User: The target is a bacterial RNA 2',3'-cyclic phosphodiesterase, and the binder is a nanobody.

Target sequence: MFLALWPPPELATRLHRVATQQFADQHARCLTAAQIHLTLFYLGPSDTEQRRCAEKVATTLETPPFTLALSRLGHWPRPRVGWIAPEESPLGLITLVSRLQPGLGECGFRIDSRPWQAHLTLVRKLRRPPLSEAIEQPLLWPVSEFVLVESRTRPTGVEYRILQRWPLNDQDLRENHRLC

Starting nanobody: DVQLVESGGGLVQPGGSLRLSCAASGRTVSNLIVGWFRQAPGKAREFVVAILVANYTIDAVSLEGRFTISRDNAKNTVYLQINSLRPEDTAVYYCASVSVRLASNKLVVSKVDYWGQGTLVTVSS

The two are predicted to dock like this:
Amino acid sequence: MFLALWPPPELATRLHRVATQQFADQHARCLTAAQIHLTLFYLGPSDTEQRRCAEKVATTLETPPFTLALSRLGHWPRPRVGWIAPEESPLGLITLVSRLQPGLGECGFRIDSRPWQAHLTLVRKLRRPPLSEAIEQPLLWPVSEFVLVESRTRPTGVEYRILQRWPLNDQDLRENHRLC
Amino acid sequence: DVQLVESGGGLVQPGGSLRLSCAASGRTVSNLIVGWFRQAPGKAREFVVAILVANYTIDAVSLEGRFTISRDNAKNTVYLQINSLRPEDTAVYYCASVSVRLASNKLVVSKVDYWGQGTLVTVSS
């Protein structure tokens, strides 16, 4: 299981096109539109108690919606992945992850020792960098929810199923609720 | 259950540099938002800097970039590098685990969850 931002179908199709157009490696595997996402927190195999704890953290969290401007292309040689990312993470995304991580840590989930970095994997088994360091026109993603996802390994690849959704709420309005 | 232990304080000359360490136990620093505060003699404790996810930082405007925070997840430690030290930097420096919120498009510290015991930095000739 993992927590993620999941692109709407039209955006996912455009991201798949970026994968096929920007990564020229015959051994690489482009993710399908249905597989592309931004991981917030990897939970791993989880029992019912761990899942309930994660769901409680997610349900009690209130952070404002934000827009991602996806433009920067890159390659991580060790995991052999090609990715797209925002040039800068919006403050709403930084706030969301910075509030999720401590709560999920109290649930006993292990955190990756490397710093979290906002990215969407587009290509696996990649051996060379993308053709460009950025796309010319950023892909805009208005984000208003985050999701809990289950992964299943199939002979054809990994399948994902959304188990639950949480809306993002305007935190500034919450801070001034007595004025309304 | 979270303990934060500062080290690296001492006596330094004006214009010098110092690196403070904050070792965490009970939880990994990747699960915490860690910051530094300081308290000069006779003054209120003030915020210095904090490090968030993706190495995003919140800095006190008055410090003019002389203070740099970093994190080493393998050592479960946060560092504060203080450059171009001045006599007015003399203070007890506290490591802290903090909570943040978004207010008017600005990330701010909303509370301190755990305090360290502090380490004294004295800047004097």

Where do they meet?

Advisor: Mainly along the target helix bearing L91, I94, V97 and S98, and nearby loops carrying I111 and W116. Numbering is sequential along each chain, with no antibody scheme. All structures and binding outcomes here are computed rather than measured.

User: The nanobody's CDR2 rests V53 on target I94, V97, S98 and W116, and Y56 on L91 and I94. Would V to S at position 53 with Y to V at position 56 be a step backward?

Advisor: Yes, predicted binding worsens greatly, and the variant cannot be placed reliably on the target. Shrinking both side chains probably removes too much hydrophobic contact, though neither mutation is isolated.

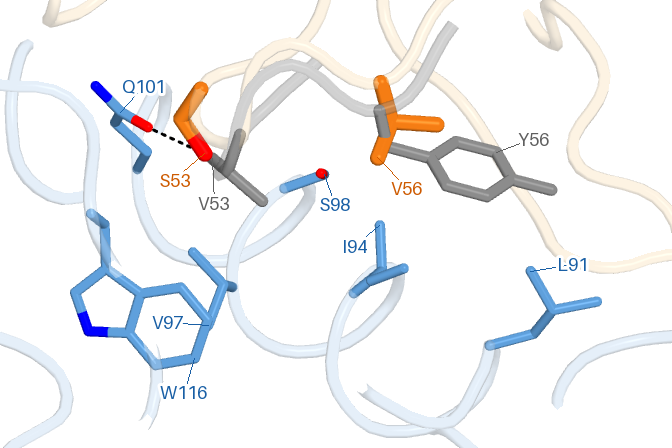
V to S at position 53 and Y to V at position 56 near target I94 and W116, with old side chains gray, new ones orange and target residues blue. Throughout, dashed lines are the polar contacts of just the one model drawn; the text counts only contacts that most of the models share.

User: Binder L52 in CDR2 grazes target I94 and S98, while L102 in CDR3 lies against P64 and L91. Does L to T at position 52 with L to D at position 102 gain binding?

Advisor: No, it loses heavily in the prediction, and no dependable complex emerges. Putting a charge against proline and leucine is plausibly costly, but position 52 may contribute too.

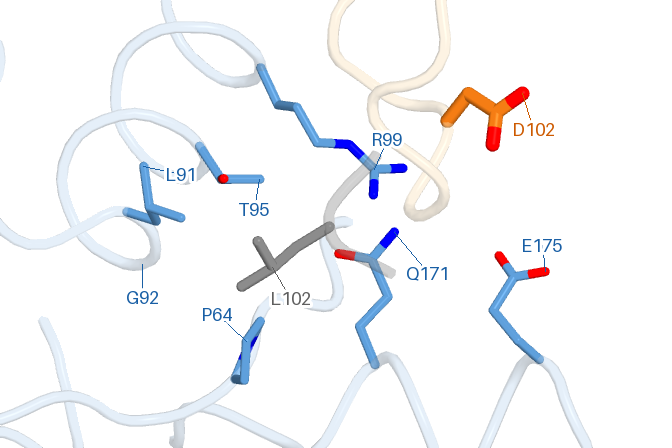
L to D at position 102, overlaid on the earlier pose, near target P64 and L91.

User: Binder A103 in CDR3 just brushes target D172. What would you expect from A to L at position 103 plus L to H at position 52, beside target I94 and S98?

Advisor: Probably much weaker binding. No trustworthy pose results, and the light original contacts do not explain the loss. The starting design remains the parent sequence.

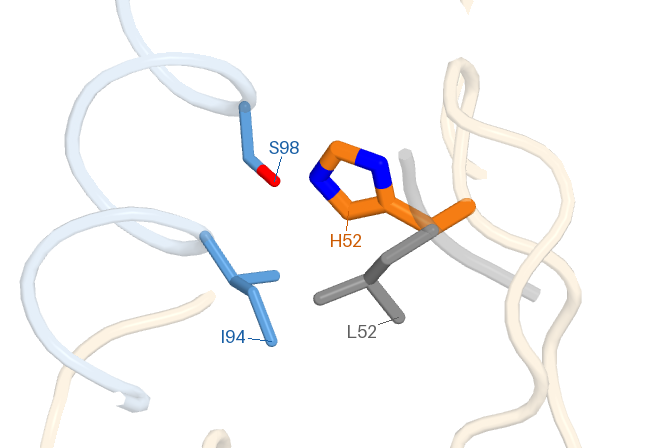
L to H at position 52 beside target I94 and S98.

User: In CDR1, I33 touches target S98, and V34 has no steady contact. Which direction does binding move with I to L at position 33 and V to L at position 34?

Advisor: Upward, as modelled, so both mutations enter the parent sequence. L33 reaches target P102 as well as S98, and binder V53 picks up target Q101. Leucine may fit the helix better, although an indirect effect from position 34 is possible.

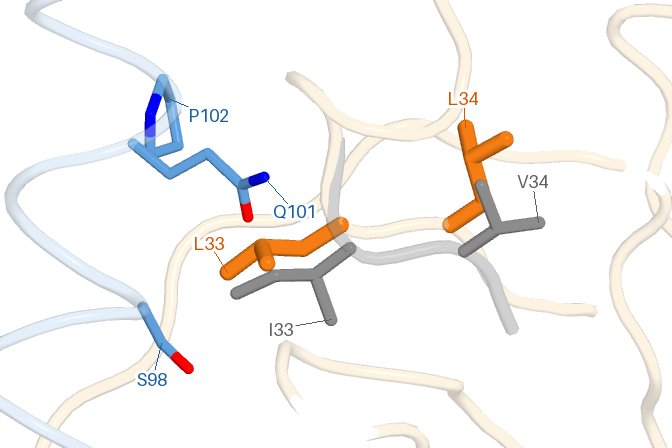
I to L at position 33 and V to L at position 34, with target S98, Q101 and P102.

User: Binder V29 in CDR1 lacks a steady contact, and A54 in CDR2 meets target W116. Is V to A at position 29 with A to F at position 54 an upgrade?

Advisor: Yes, a predicted upgrade, and both carry forward. F54 spreads across target S89, L93, I94, V97 and W116, while A29 remains without a partner. Binder R27 trades its salt bridge with target E106 for a backbone hydrogen bond to R110. Filling space at position 54 is the likeliest benefit, but the pair shares the credit.

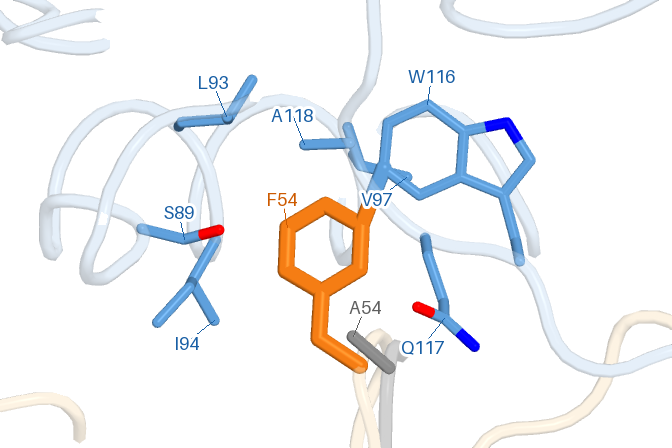
A to F at position 54 among target S89, L93, I94, V97 and W116.

User: Binder N31 in CDR1 hydrogen-bonds to the backbone of target Q101, F109 and I111, and L33 contacts S98 and P102. Would N to L at position 31 with L to V at position 33 be a step backward?

Advisor: Yes, computed binding worsens. L31 touches target F41, Q101 and I111, but its side chain cannot hydrogen-bond, and the shorter V33 loses target P102. Either loss could matter.

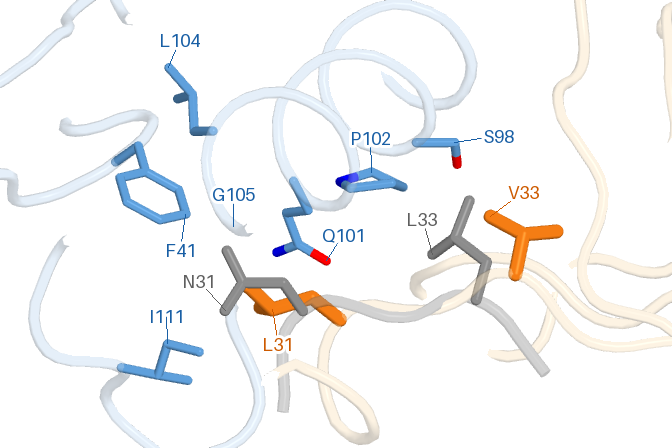
N to L at position 31 and L to V at position 33, near target S98, Q101, P102 and I111.

User: Binder R27 in CDR1 has that backbone bond to target R110, and L52 skims S98. Should R to K at position 27 with L to S at position 52 count as a gain?

Advisor: No, predicted binding falls sharply. K27 only grazes target G108, S52 still skims S98, and binder L33 loses its helix contacts. Every variant replacing L52 so far fares badly, suggesting that leucine supports the loops, though each carries another mutation.

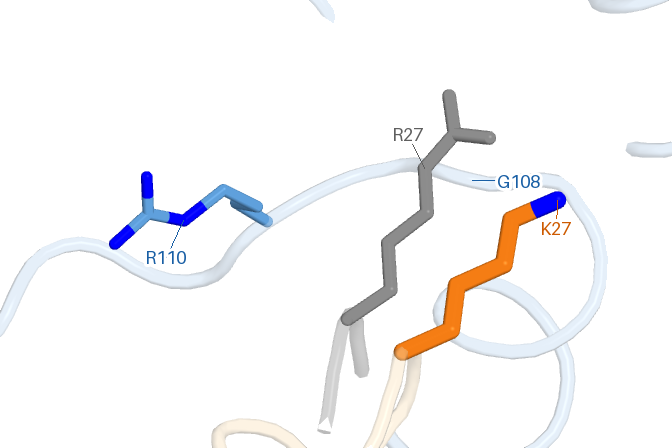
R to K at position 27 near target G108 and R110.

User: Binder L107 in CDR3 leans on target I94 and T95. What, if anything, should L to T at position 107 do to binding?

Advisor: Probably nothing, so the parent sequence keeps leucine. T107 hydrogen-bonds to target T95, which may offset the lost packing.

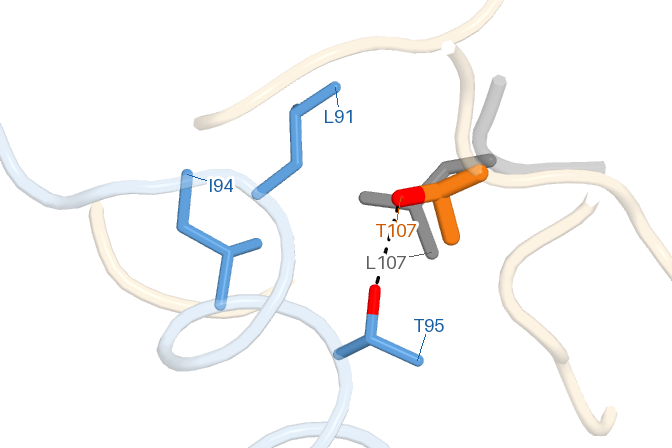
L to T at position 107 beside target L91, I94 and T95.

User: Binder V53 now sits against target I94, V97 and S98. Which way does binding move with V to T at position 53?

Advisor: Nowhere; the prediction stays about flat, and valine stays. T53 retains contact with target V97 and S98 and hydrogen-bonds to S98 and Q101. Its valine-like shape probably preserves the fit, with the new bonds repaying the cost of burying a hydroxyl.

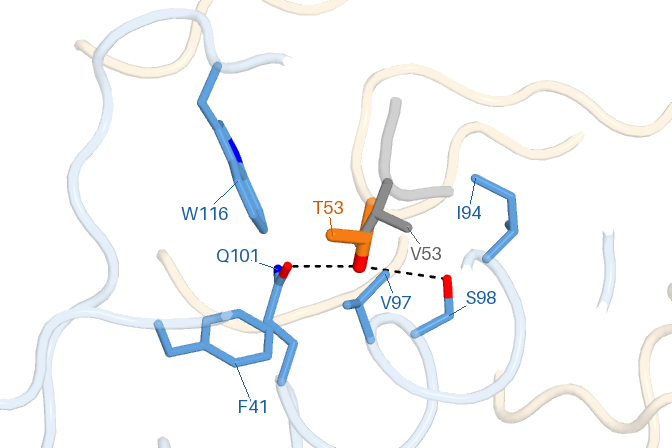
V to T at position 53 near target V97, S98 and Q101.

User: Is V to Y at position 53, on that same patch, an upgrade when paired with R to E at position 27, next to target R110?

Advisor: No, it is a modelled downgrade. Y53 extends to target F41, R114 and P115 and bonds to the L40 backbone, but binder F54 loses target S89 and W116. E27 scarcely reaches target R110. The large ring may displace its neighbours, so new contacts need not mean a better fit.

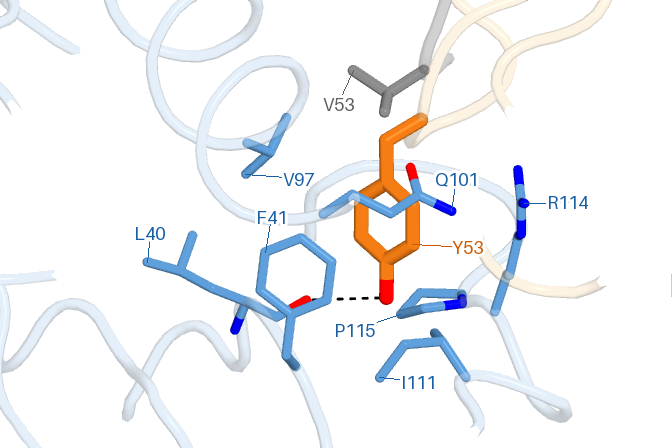
V to Y at position 53 among target L40, F41, R114 and P115.

User: Binder R27 bonds to target R110 through its backbone, with their positive charges close together. Would R to D at position 27 alone be a step backward?

Advisor: No, in predicted binding it is more like standing still, and it is not retained. D27 keeps the backbone bond and adds a salt bridge to target R110. Water may screen these charges enough that the pairing matters little.

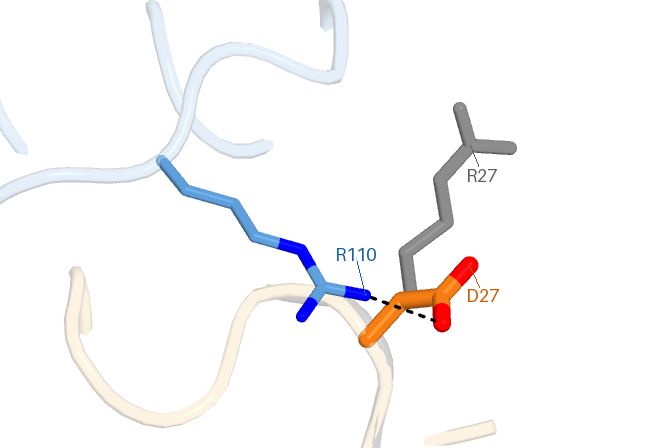
R to D at position 27 beside target R110.

User: Binder F54 covers the patch around target V97 and W116, and Y56 touches L91 and I94. Is F to M at position 54 with Y to N at position 56 a gain-of-binding variant?

Advisor: No, the computed effect is neutral, and the parent sequence stands. M54 contacts target S89, W116 and Q117, while N56 keeps I94. Neither aromatic ring appears essential.

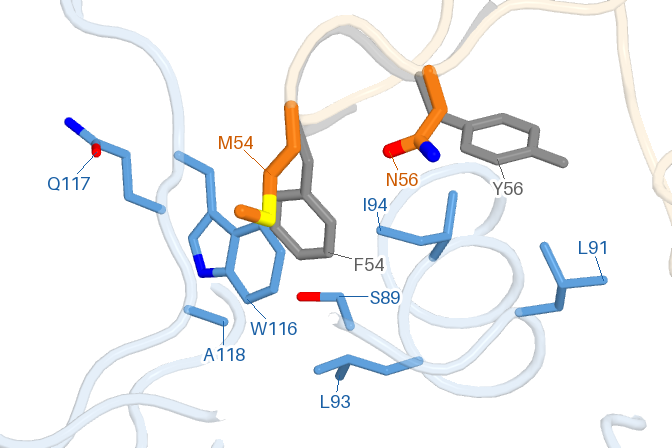
F to M at position 54 and Y to N at position 56, near target S89, I94, W116 and Q117.

User: Binder V53 meets target I94, V97 and S98, while R101 in CDR3 brushes T95 and R99. What do you expect from V to L at position 53 with R to Q at position 101?

Advisor: Probably far weaker binding. L53 keeps target V97 but exchanges I94 and S98 for F41 and Q101. The binder's own Q101 makes the same faint contacts as the arginine, and its R27 loses the bond to target R110. Leucine may be too long here, although the other mutation cannot be excluded.

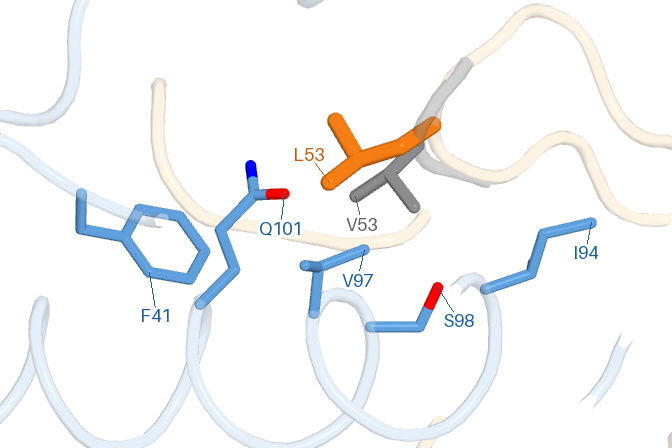
V to L at position 53 among target F41, I94, V97, S98 and Q101.

User: Binder F54 still touches target S89, L93, I94, V97 and W116. Which direction does binding move with F to L at position 54?

Advisor: Upward in the prediction, and leucine joins the parent sequence. L54 keeps only target W116, but binder V53 gains W116, T28 gains G108, and N31 gains R110 while losing a backbone bond to Q101. A smaller hydrophobic side chain may let both loops settle better.

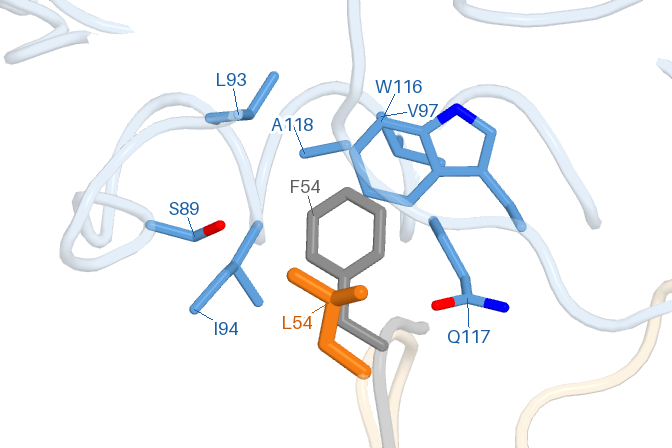
F to L at position 54 near target I94, V97 and W116.

User: Binder L33 rests on target S98 and P102, and A103 now has no steady partner. Is L to T at position 33 with A to I at position 103 an upgrade?

Advisor: No, it is a predicted sideways move and is not kept. T33 only brushes those residues, and I103 grazes target E175. A new hydrogen bond from binder S30 to the target I111 backbone may help compensate.

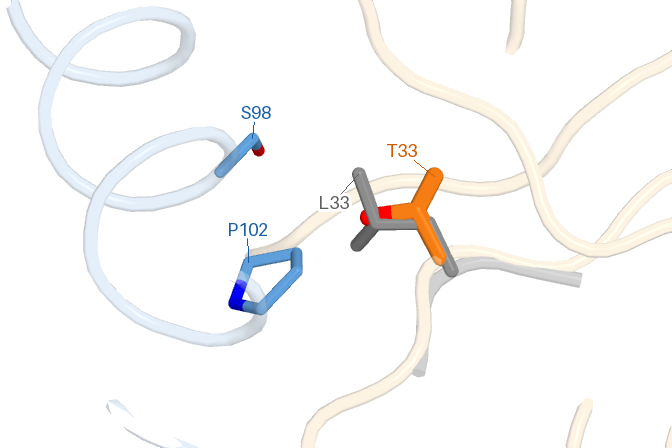
L to T at position 33 beside target S98 and P102.

User: Which design is best overall?

Advisor: The one carrying A29, L33, L34 and L54. It is predicted to bind far better than the start, with a confidently modelled interface.

Final sequence: DVQLVESGGGLVQPGGSLRLSCAASGRTASNLLLGWFRQAPGKAREFVVAILVLNYTIDAVSLEGRFTISRDNAKNTVYLQINSLRPEDTAVYYCASVSVRLASNKLVVSKVDYWGQGTLVTVSS

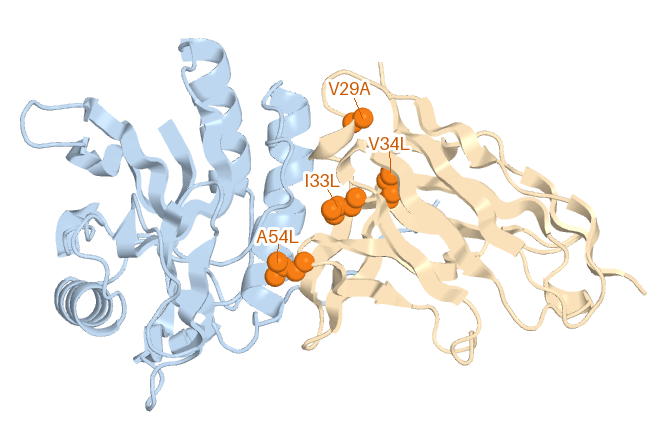
The final complex, with the target pale blue, the binder pale orange and side chains that differ from the start as orange spheres.

User: What does this target want from a binder?

Advisor: The predictions favor hydrophobic cover over the target helix and W116. That means a small, branched valine or threonine at binder position 53, and leucine over phenylalanine at 54. Binder Y56, L102 and L107 cover target L91, I94 and T95, with some room for polar residues at 56 and 107. In CDR1, they favor N31 bonding to the target backbone and the L33 and L34 pair, while reversing the charge at 27 with aspartate changes little.

The changes to avoid, all inferred from paired mutations, are serine or larger side chains like leucine and tyrosine at 53, polar replacements for L52, aspartate at 102, and removing the side-chain hydrogen bonds of N31.